The binder covers a long strip of the target's surface, made from a flexible loop and the helices around it. The target is a DUF3775 domain-containing protein from Sporosarcina, and the binder is a 67-residue minibinder.

Target: MKVYYSARRVVQGMMMSAERKVILLDMITFAKERRKLTVGEGIMTLSGATGFYDSESQIEEWEMSRKMYEYLMRLSFEDVKFVQTVMYMGRDETLEDGGDAVSLYNEVYSSLSWTAQDVEAEMIVEKMPLDEYLSRGLELMAA

At one end of the strip, the target's loop M44-T45-L46-S47-G48 offers greasy side chains and exposed backbone. Next to it lies an acidic stretch, with E41, E61, E122 and E126 as well as the aromatic W62. At the far end the charge reverses: R91 and K127 are positive, with Y88 and Y133 close by. The binder's helices and loops lie across all three zones.

Every structure here is computed, and so is every binding effect: these are predictions, not measurements.

Each mutant below is compared with the running best, which at first is the starting design.

Starting design: MDIPLKEFLEESGLSSEEYVKLFDKFIEKGLIPHARVVARYHLRLYDDPSFLRKYRFFKSRLRRYLQ

Computed backbone of the complex, before any changes:
């Protein structure tokens, strides 16, 4: 039983490589931890009168956001594009019965335009429900 | 009387320009945490690179104050 890979199958495998899955899982973990640091934001009010929400929690949240950004900046630009595509899949897309996740990924990827890695990394990091978007996008990719 | 900021942002249907005005207003008041929340809602809803650049510039000046 021999498995022969064509150039197309190798490219598909590289799309969701083990390394890319680790990247998604790391970002999901970071984003979940960051969400815990924002629980005090729920008591913020429009007038600016708030209950307890201190600068220490904000500093920690800022540091986590910076760590996430630096993580993304250590990746290739293509890996950052992959993360962003999965994020938008999780935010905006569904798979219908019999749908093809790879085709959906490619449609979303083709619909996006990218400026520069630092801009796109920052755009990813600033999505506050990022963990939800990436988790759902990962689920769609695994379907 | 006073409403949770997140509830207001979720329900109000603010335009991009209205978000920017609210962001600037919180900055003027020195309410930095509120400004950050407003900015994140704007970036979530509009995916606007020009506002992202404004926010990045703001953050680069802010690090000294938050340290």
């Amino acid at each position: 039983m021999k498995v022969y890979y064509s150039a197309r199958r190798v490219v598909q495998g590289m799309m969701m490589s083990a390394e890319r899955k680790v990247i998604l899982l790391d970002m999901i973990t970071f984003a979940k931890e960051r969400r815990k640091l924002t629980v005090g934001e729920g008591i913020m009010t429009l007038s600016g009168a708030t209950g307890f929400y201190d600068s220490e929690s904000q500093i920690e949240e800022w540091e986590m956001s910076r760590k996430m950004y630096e993580y993304l900046m250590r990746l290739s630009f293509e890996d950052v594009k992959f993360v962003q595509t999965v994020m938008y899949m999780g935010r905006d897309e569904t798979l219908e019965d019999g749908g093809d996740a790879v085709s959906l990924y490619n449609e979303v990827y083709s619909s996006l335009s990218w400026t520069a890695q630092d801009v796109e990394a920052e755009m990813i990091v600033e999505k506050m429900p990022l963990d939800e978007y990436l988790s759902r996008g990962l689920e769609l990719m695994a379907a | 009387m006073d409403i949770p900021l997140k509830e207001f942002l979720e329900e109000s249907g603010l335009s991009s320009e209205e978000y920017v005005k609210l962001f600037d207003k919180f900055i003027e008041k020195g309410l930095i945490p509120h400004a950050r929340v407003v900015a994140r809602y704007h970036l979530r809803l509009y995916d606007d690179p020009s506002f992202l650049r404004k926010y990045r510039f703001f953050k680069s000046r802010l690090r000294r104050y938050l340290q």

What happens when the binder's loop residue D2 becomes leucine (D2L) and, in the same mutant, R44 on helix 3 becomes lysine (R44K)?

Result: the pair is predicted to destabilize the complex, and the starting design remains the running best. D2 hydrogen-bonds to target T45 and S47, including the backbone of S47, while R44 makes a backbone hydrogen bond to target R91. Neither new side chain can be placed with confidence. Leucine's side chain cannot hydrogen-bond, which may explain part of the loss, but the two swaps are not separated.

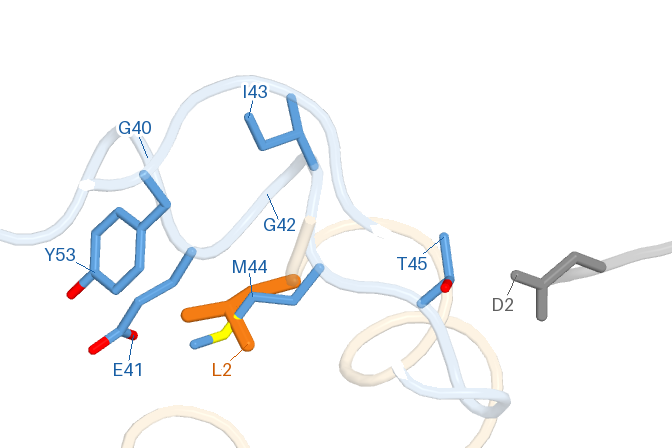
Close-up of D2L, with the old side chain in gray, the new one in orange and target residues including E41, M44, T45 and Y53 in blue. The close-ups each come from a single predicted structure, whose polar contacts are dashed; only those that persist from model to model count as bonds in the text.

What if R44 becomes aspartate instead, as the single swap R44D?

Result: predicted affinity increases by a large margin, and this mutant becomes the running best. The backbone hydrogen bond to target R91 stays. D44 adds a salt bridge with R91, a hydrogen bond to Y133, and packing against K127 and Y133. Elsewhere, binder R56 gains a salt bridge with target E122 and loses its packing on D118. The likely reason is charge: an acid suits this basic patch, where arginine places positive next to positive.

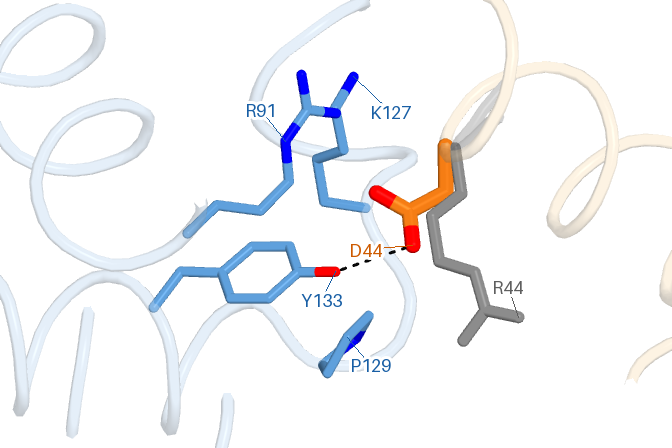
Close-up of R44D beside target residues R91, K127, P129 and Y133.

Does the ring of F26, on helix 2, benefit from a hydroxyl group (F26Y)?

Result: the swap is predicted to be neutral, so F26 stays. F26 packs on target L46; Y26 instead hydrogen-bonds to the backbone of L46. Elsewhere, binder R63 comes to rest against target R66. A polar contact seems to replace a greasy one at roughly equal value.

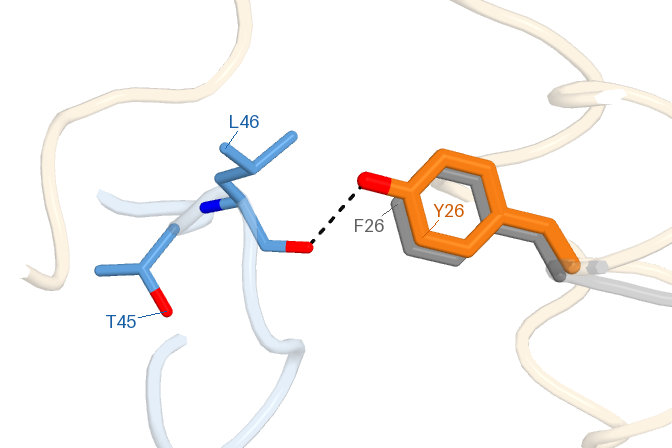
Close-up of F26Y beside target residues T45 and L46.

Two greasy residues change together: L5 on helix 1 becomes methionine (L5M) and L22 on helix 2 becomes phenylalanine (L22F). How does the complex respond?

Result: this mutant is predicted to be deleterious, and the running best stands. M5 keeps the backbone-to-backbone hydrogen bond with target M44 and the packing on M44 and T45, but loses L46. F22 does pack on L46, which L22 only grazes. Meanwhile the neighboring K6 loses both its packing and its salt bridge with target E41. That lost charge pair may account for some of the drop, though neither swap can be blamed alone.

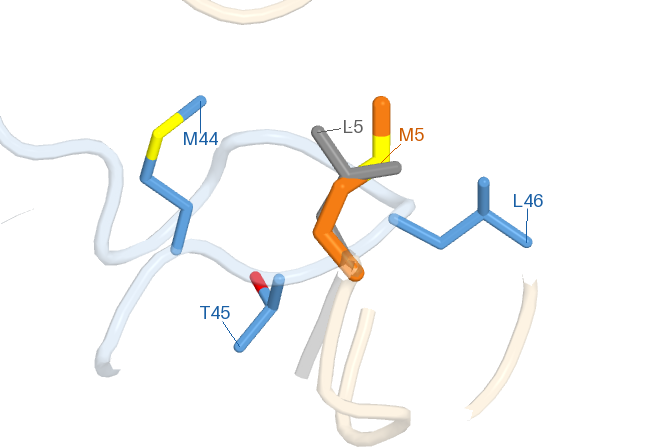
Close-up of L5M beside target residues M44, T45 and L46.

Can position 44 on helix 3, now aspartate, take a large aromatic residue (D44Y)?

Result: the swap is predicted to destabilize the complex severely, and D44 is kept. D44 has a salt bridge and backbone hydrogen bond to target R91, a hydrogen bond to Y133 and packing on K127 and Y133. None of these can be counted on with Y44, which has no reliable predicted placement. Tyrosine carries no negative charge to offer R91, which probably matters here.

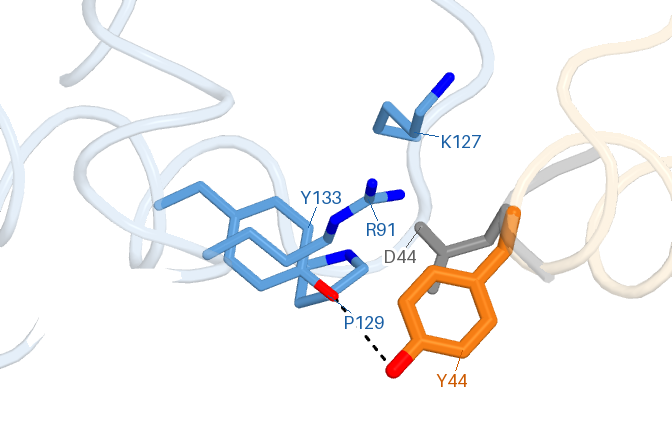
Close-up of D44Y beside target residues R91, K127, P129 and Y133.

What follows from reversing the charge of K6 on helix 1 (K6E) while the loop residue L31 becomes lysine (L31K)?

Result: predicted affinity decreases, and neither swap is carried forward. K6 pairs with target E41; E6 makes no steady contact with the target. K31 still packs on target G48 and adds a hydrogen bond to its backbone. Binder H34 also gains hydrogen bonds to the backbone of G48 and A49, binder P4 packs on target I43, and binder V37 lets go of E41. The gains evidently don't compensate, perhaps because an acid at position 6 faces another acid in E41.

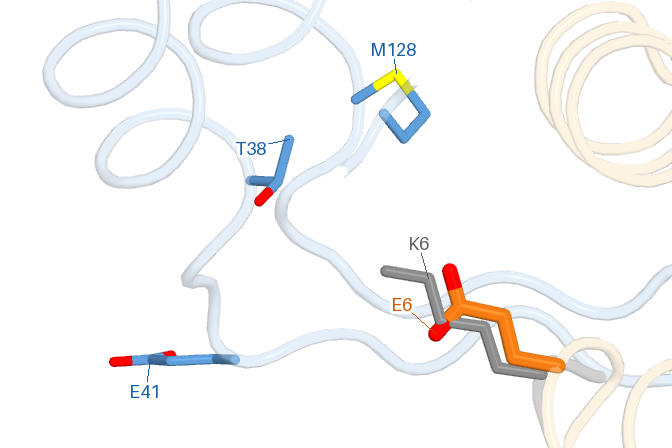
Close-up of K6E beside target residues T38, E41 and M128.

Would a differently branched side chain serve at helix 1's L5 (L5I)?

Result: the swap is predicted to be neutral, and the running best keeps L5. I5 retains the backbone pairing with target M44 and the packing on it, but gives up T45 and L46. Binder Y41 also loses its contact with target M128. Isoleucine is greasy like leucine and the same size, which may be why the shorter contact list costs so little.

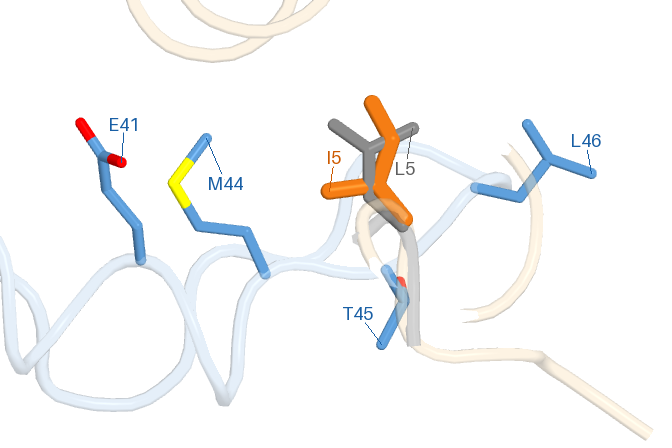
Close-up of L5I beside target residues E41, M44, T45 and L46.

Near the end of helix 4, L66 becomes phenylalanine (L66F). Is the bigger side chain welcome?

Result: there is no real change in predicted affinity, and L66 remains. The leucine packs on target I59 and W62; the phenylalanine packs on Q58 and I59. One greasy side chain replaces another, with a slight shift in neighbors.

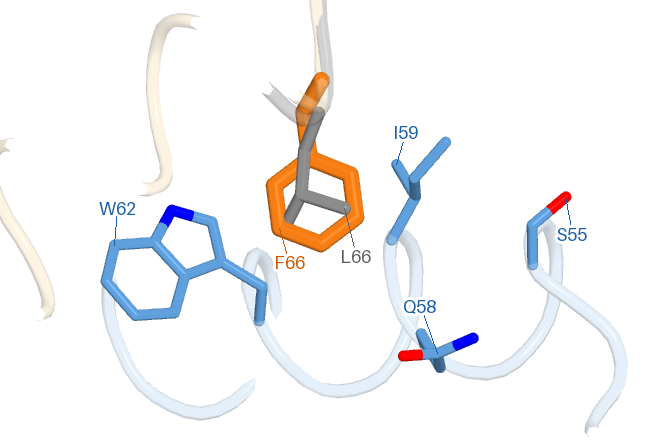
Close-up of L66F beside target residues S55, Q58, I59 and W62.

Two conservative swaps come together: R36K on helix 3 and L52I on helix 4. What do they do?

Result: the mutant is predicted to stabilize the complex strongly, and both swaps enter the running best. R36 has a salt bridge with target E61; K36 bridges both E41 and E61. I52 keeps its packing on target E122 and M123 but loses V119. In addition, binder I3 packs on target L46, and binder R56 hydrogen-bonds to the backbone of D118. The extra salt bridge is a plausible contributor, but the swaps are not tested apart, so the credit stays shared.

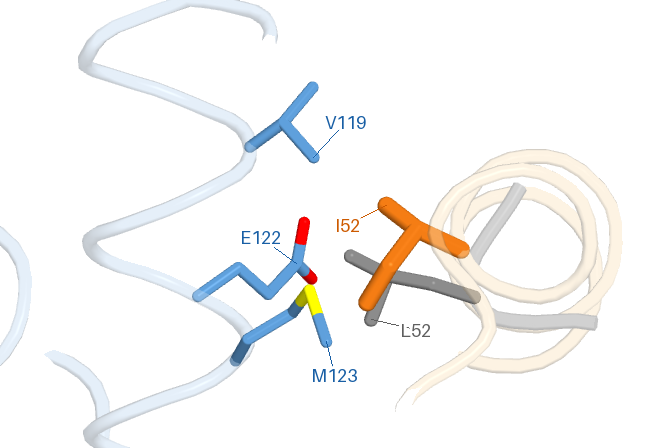
Close-up of L52I beside target residues V119, E122 and M123.

How does the complex take a ring at position 5 of helix 1 (L5F), combined with the loss of one at position 65 of helix 4 (Y65L)?

Result: this mutant is predicted to be strongly deleterious and is dropped. F5 keeps every contact of L5, with target M44, T45 and L46. Y65 only brushes target Q58, and L65 touches nothing steadily. Other binder residues shift too: D2 gives up its packing on S47 and its hydrogen bond to that residue's backbone, and I3 no longer packs on L46, while P33 gains Y53. The bulkier ring may disturb this region, but the pair leaves that open.

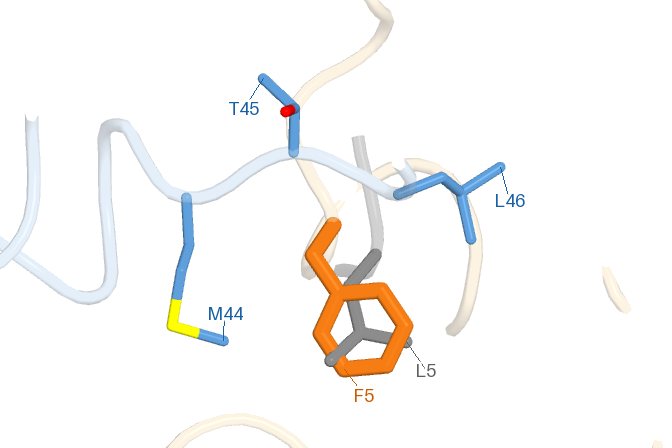
Close-up of L5F beside target residues M44, T45 and L46.

What if two histidines arrive at once, D44H on helix 3 and P49H on helix 4?

Result: predicted affinity decreases sharply, and the running best is unchanged. H44 packs on target P129 and Y133 but has no bond to R91. H49 gains a hydrogen bond to target T115 and packs on V119. Elsewhere in the binder, D47 loses its salt bridge with R91 and its packing on Y88, and K36 loses E41; P33 gains Y53, and R63 gains a salt bridge with target E63. Losing the acid beside R91 is a likely cause, though P49H may share in it.

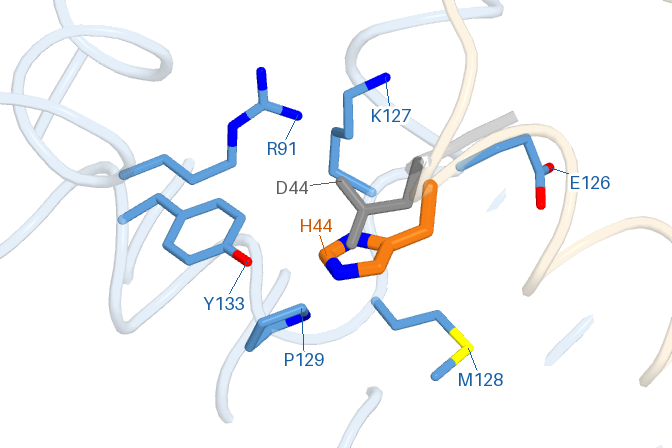
Close-up of D44H beside target residues including R91, K127, P129 and Y133.

Does R63, on helix 4, need its charge, or will phenylalanine do (R63F)?

Result: the swap is predicted to be neutral, and the running best keeps R63. Both side chains pack on target W62, and arginine has no salt bridge here to lose. That fits the even outcome.

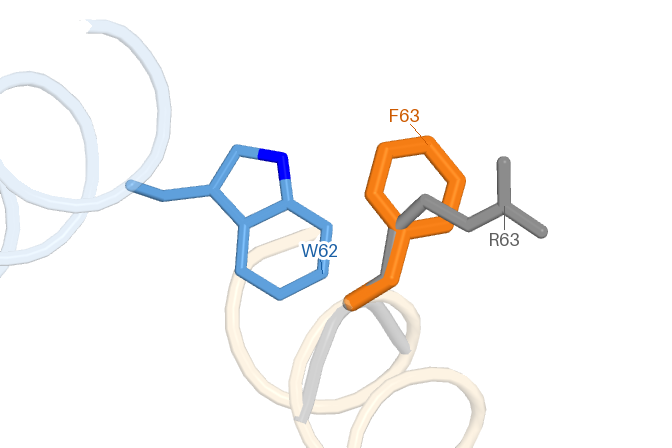
Close-up of R63F beside target residue W62.

And when R63F is joined by a second helix 4 swap, R53Y?

Result: the pair is predicted to be beneficial, and this mutant becomes the running best. R53 has no steady contact with the target, whereas Y53 packs on target V119. F63 packs on W62, as R63 does, and binder R56 loses its hydrogen bond to the backbone of D118. Since R63F alone is neutral against the same running best, the gain probably comes from R53Y or from the two acting together.

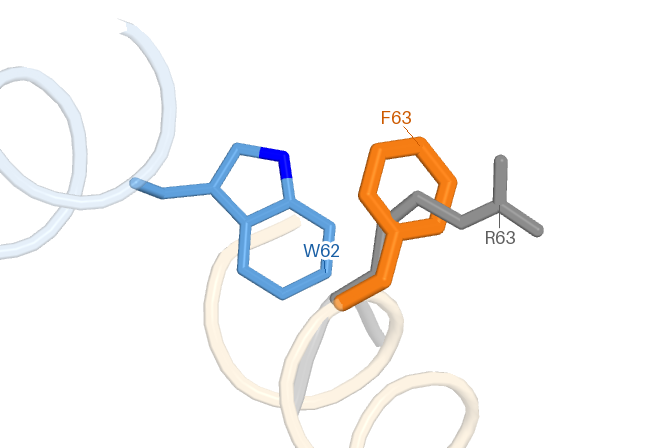
Close-up of R63F, from the mutant that also carries R53Y, beside target residue W62.

Two glutamates are introduced: G30E in a loop and K59E on helix 4. How does the acidic side of the target receive them?

Result: the mutant is predicted to destabilize the complex by a wide margin, and it is set aside. G30 has no steady contact to lose, but K59 packs on target W62 and forms a salt bridge with E122. Neither E30 nor E59 settles into a trustworthy position. Glutamate at 59 would put like charge near E122, a probable source of trouble, but G30E is not tested separately.

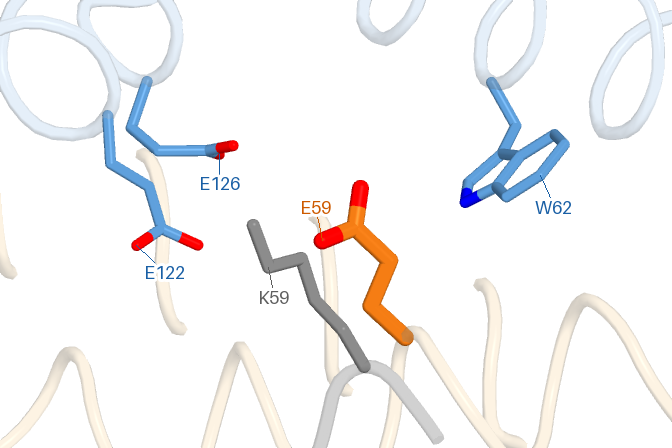
Close-up of K59E beside target residues W62, E122 and E126.

Can K6 on helix 1 be made greasy (K6L) while L43 on helix 3 becomes methionine (L43M)?

Result: predicted affinity decreases, and both swaps are left behind. L6 still packs on target E41 but cannot keep the salt bridge. M43 packs on target E126 just as L43 does. Binder P33 loses M44, and binder R40 loses its packing on E126. The missing charge pair is the clearest candidate, without ruling out a cost from L43M.

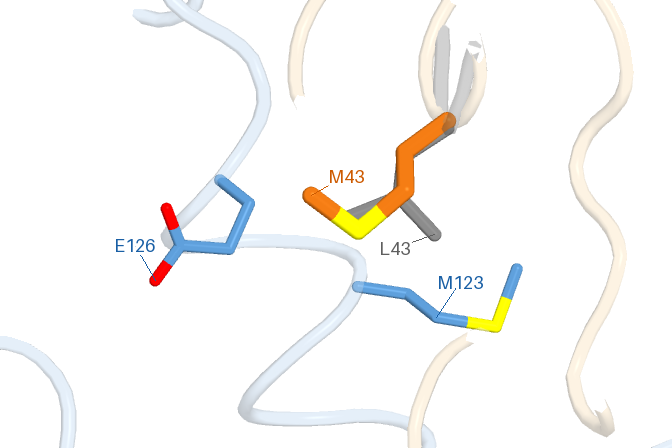
Close-up of L43M beside target residues M123 and E126.

What comes of trimming the ring at F8 on helix 1 (F8L) and putting methionine at L31 in the loop (L31M)?

Result: the pair is predicted to be deleterious, and the running best holds. L8 still packs on target L46, but M31 has only fleeting contact with L46, S47 and G48, where L31 packs on G48. Binder L5 loses T45, and binder F26 loses L46. Weaker greasy packing around the target's loop fits the decline; which swap starts it is unclear.

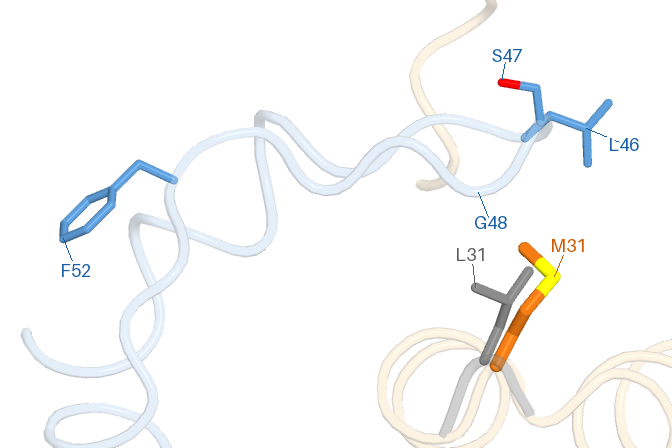
Close-up of L31M beside target residues L46, S47, G48 and F52.

What if D2 in the loop becomes isoleucine (D2I) and Y55 on helix 4 becomes asparagine (Y55N)?

Result: the mutant is predicted to destabilize the complex greatly, and neither swap is kept. D2 hydrogen-bonds to target T45 and S47 and to the backbone of L46 and S47; Y55 hydrogen-bonds to target E126 and packs on it. Neither replacement has a dependable pose. Isoleucine's side chain cannot hydrogen-bond, and asparagine lacks tyrosine's ring, so both swaps may contribute.

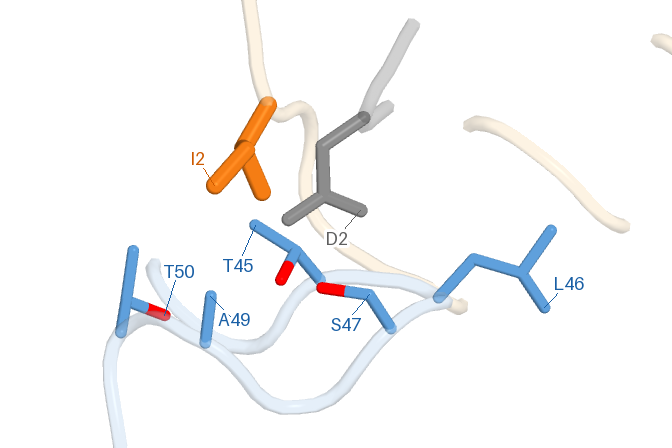
Close-up of D2I beside target residues T45, L46, S47, A49 and T50.

Which design stands at the end? It is the mutant that added R53Y and R63F to R44D, R36K and L52I, and it is predicted to bind far more strongly than the start.

Final design: MDIPLKEFLEESGLSSEEYVKLFDKFIEKGLIPHAKVVARYHLDLYDDPSFIYKYRFFKSRLFRYLQ

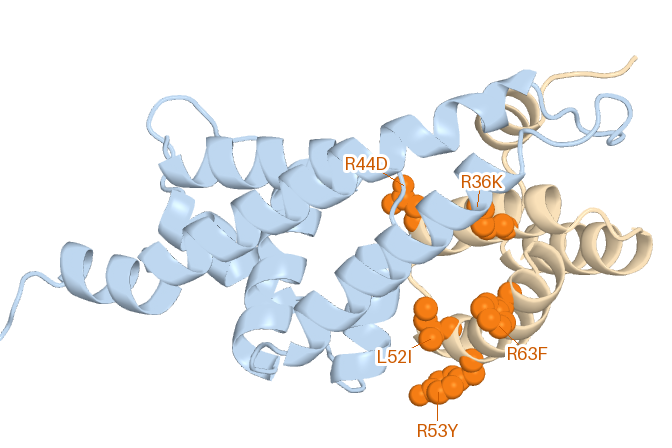
The whole final complex, with the target in pale blue, the binder in pale orange and the side chains that differ from the start as orange spheres.

What, then, does this target want from a binder? The predictions favor matching each charged zone with its opposite. Against R91, K127 and Y133, position 44 wants an acid: aspartate far outdoes arginine, and tyrosine alone is a severe loss. D47 adds a second acid there. Against the acidic stretch, the predictions favor positive side chains: K6 and K36 on E41, K36 and R40 on E61, and R56 and K59 on E122. Glutamate at 6 or 59, or leucine at 6, appears only in losing pairs, so those warnings are likely rather than proven.

Around the target's loop, D2 seems worth keeping for its hydrogen bonds, since both greasy replacements sit in losing pairs. L5, F8, F26 and L31 supply greasy contact. Position 5 tolerates isoleucine and position 26 tolerates tyrosine, while methionine or phenylalanine at 5 appears only in losing pairs. Along helix 4, I52 and Y53 pack on V119, and L62, F63 and L66 gather at W62. Here greasy or aromatic side chains do well, and the single exchanges tried at 63 and 66 matter little. Above all, avoid removing the acid facing R91, and be wary of placing acids beside the target's own.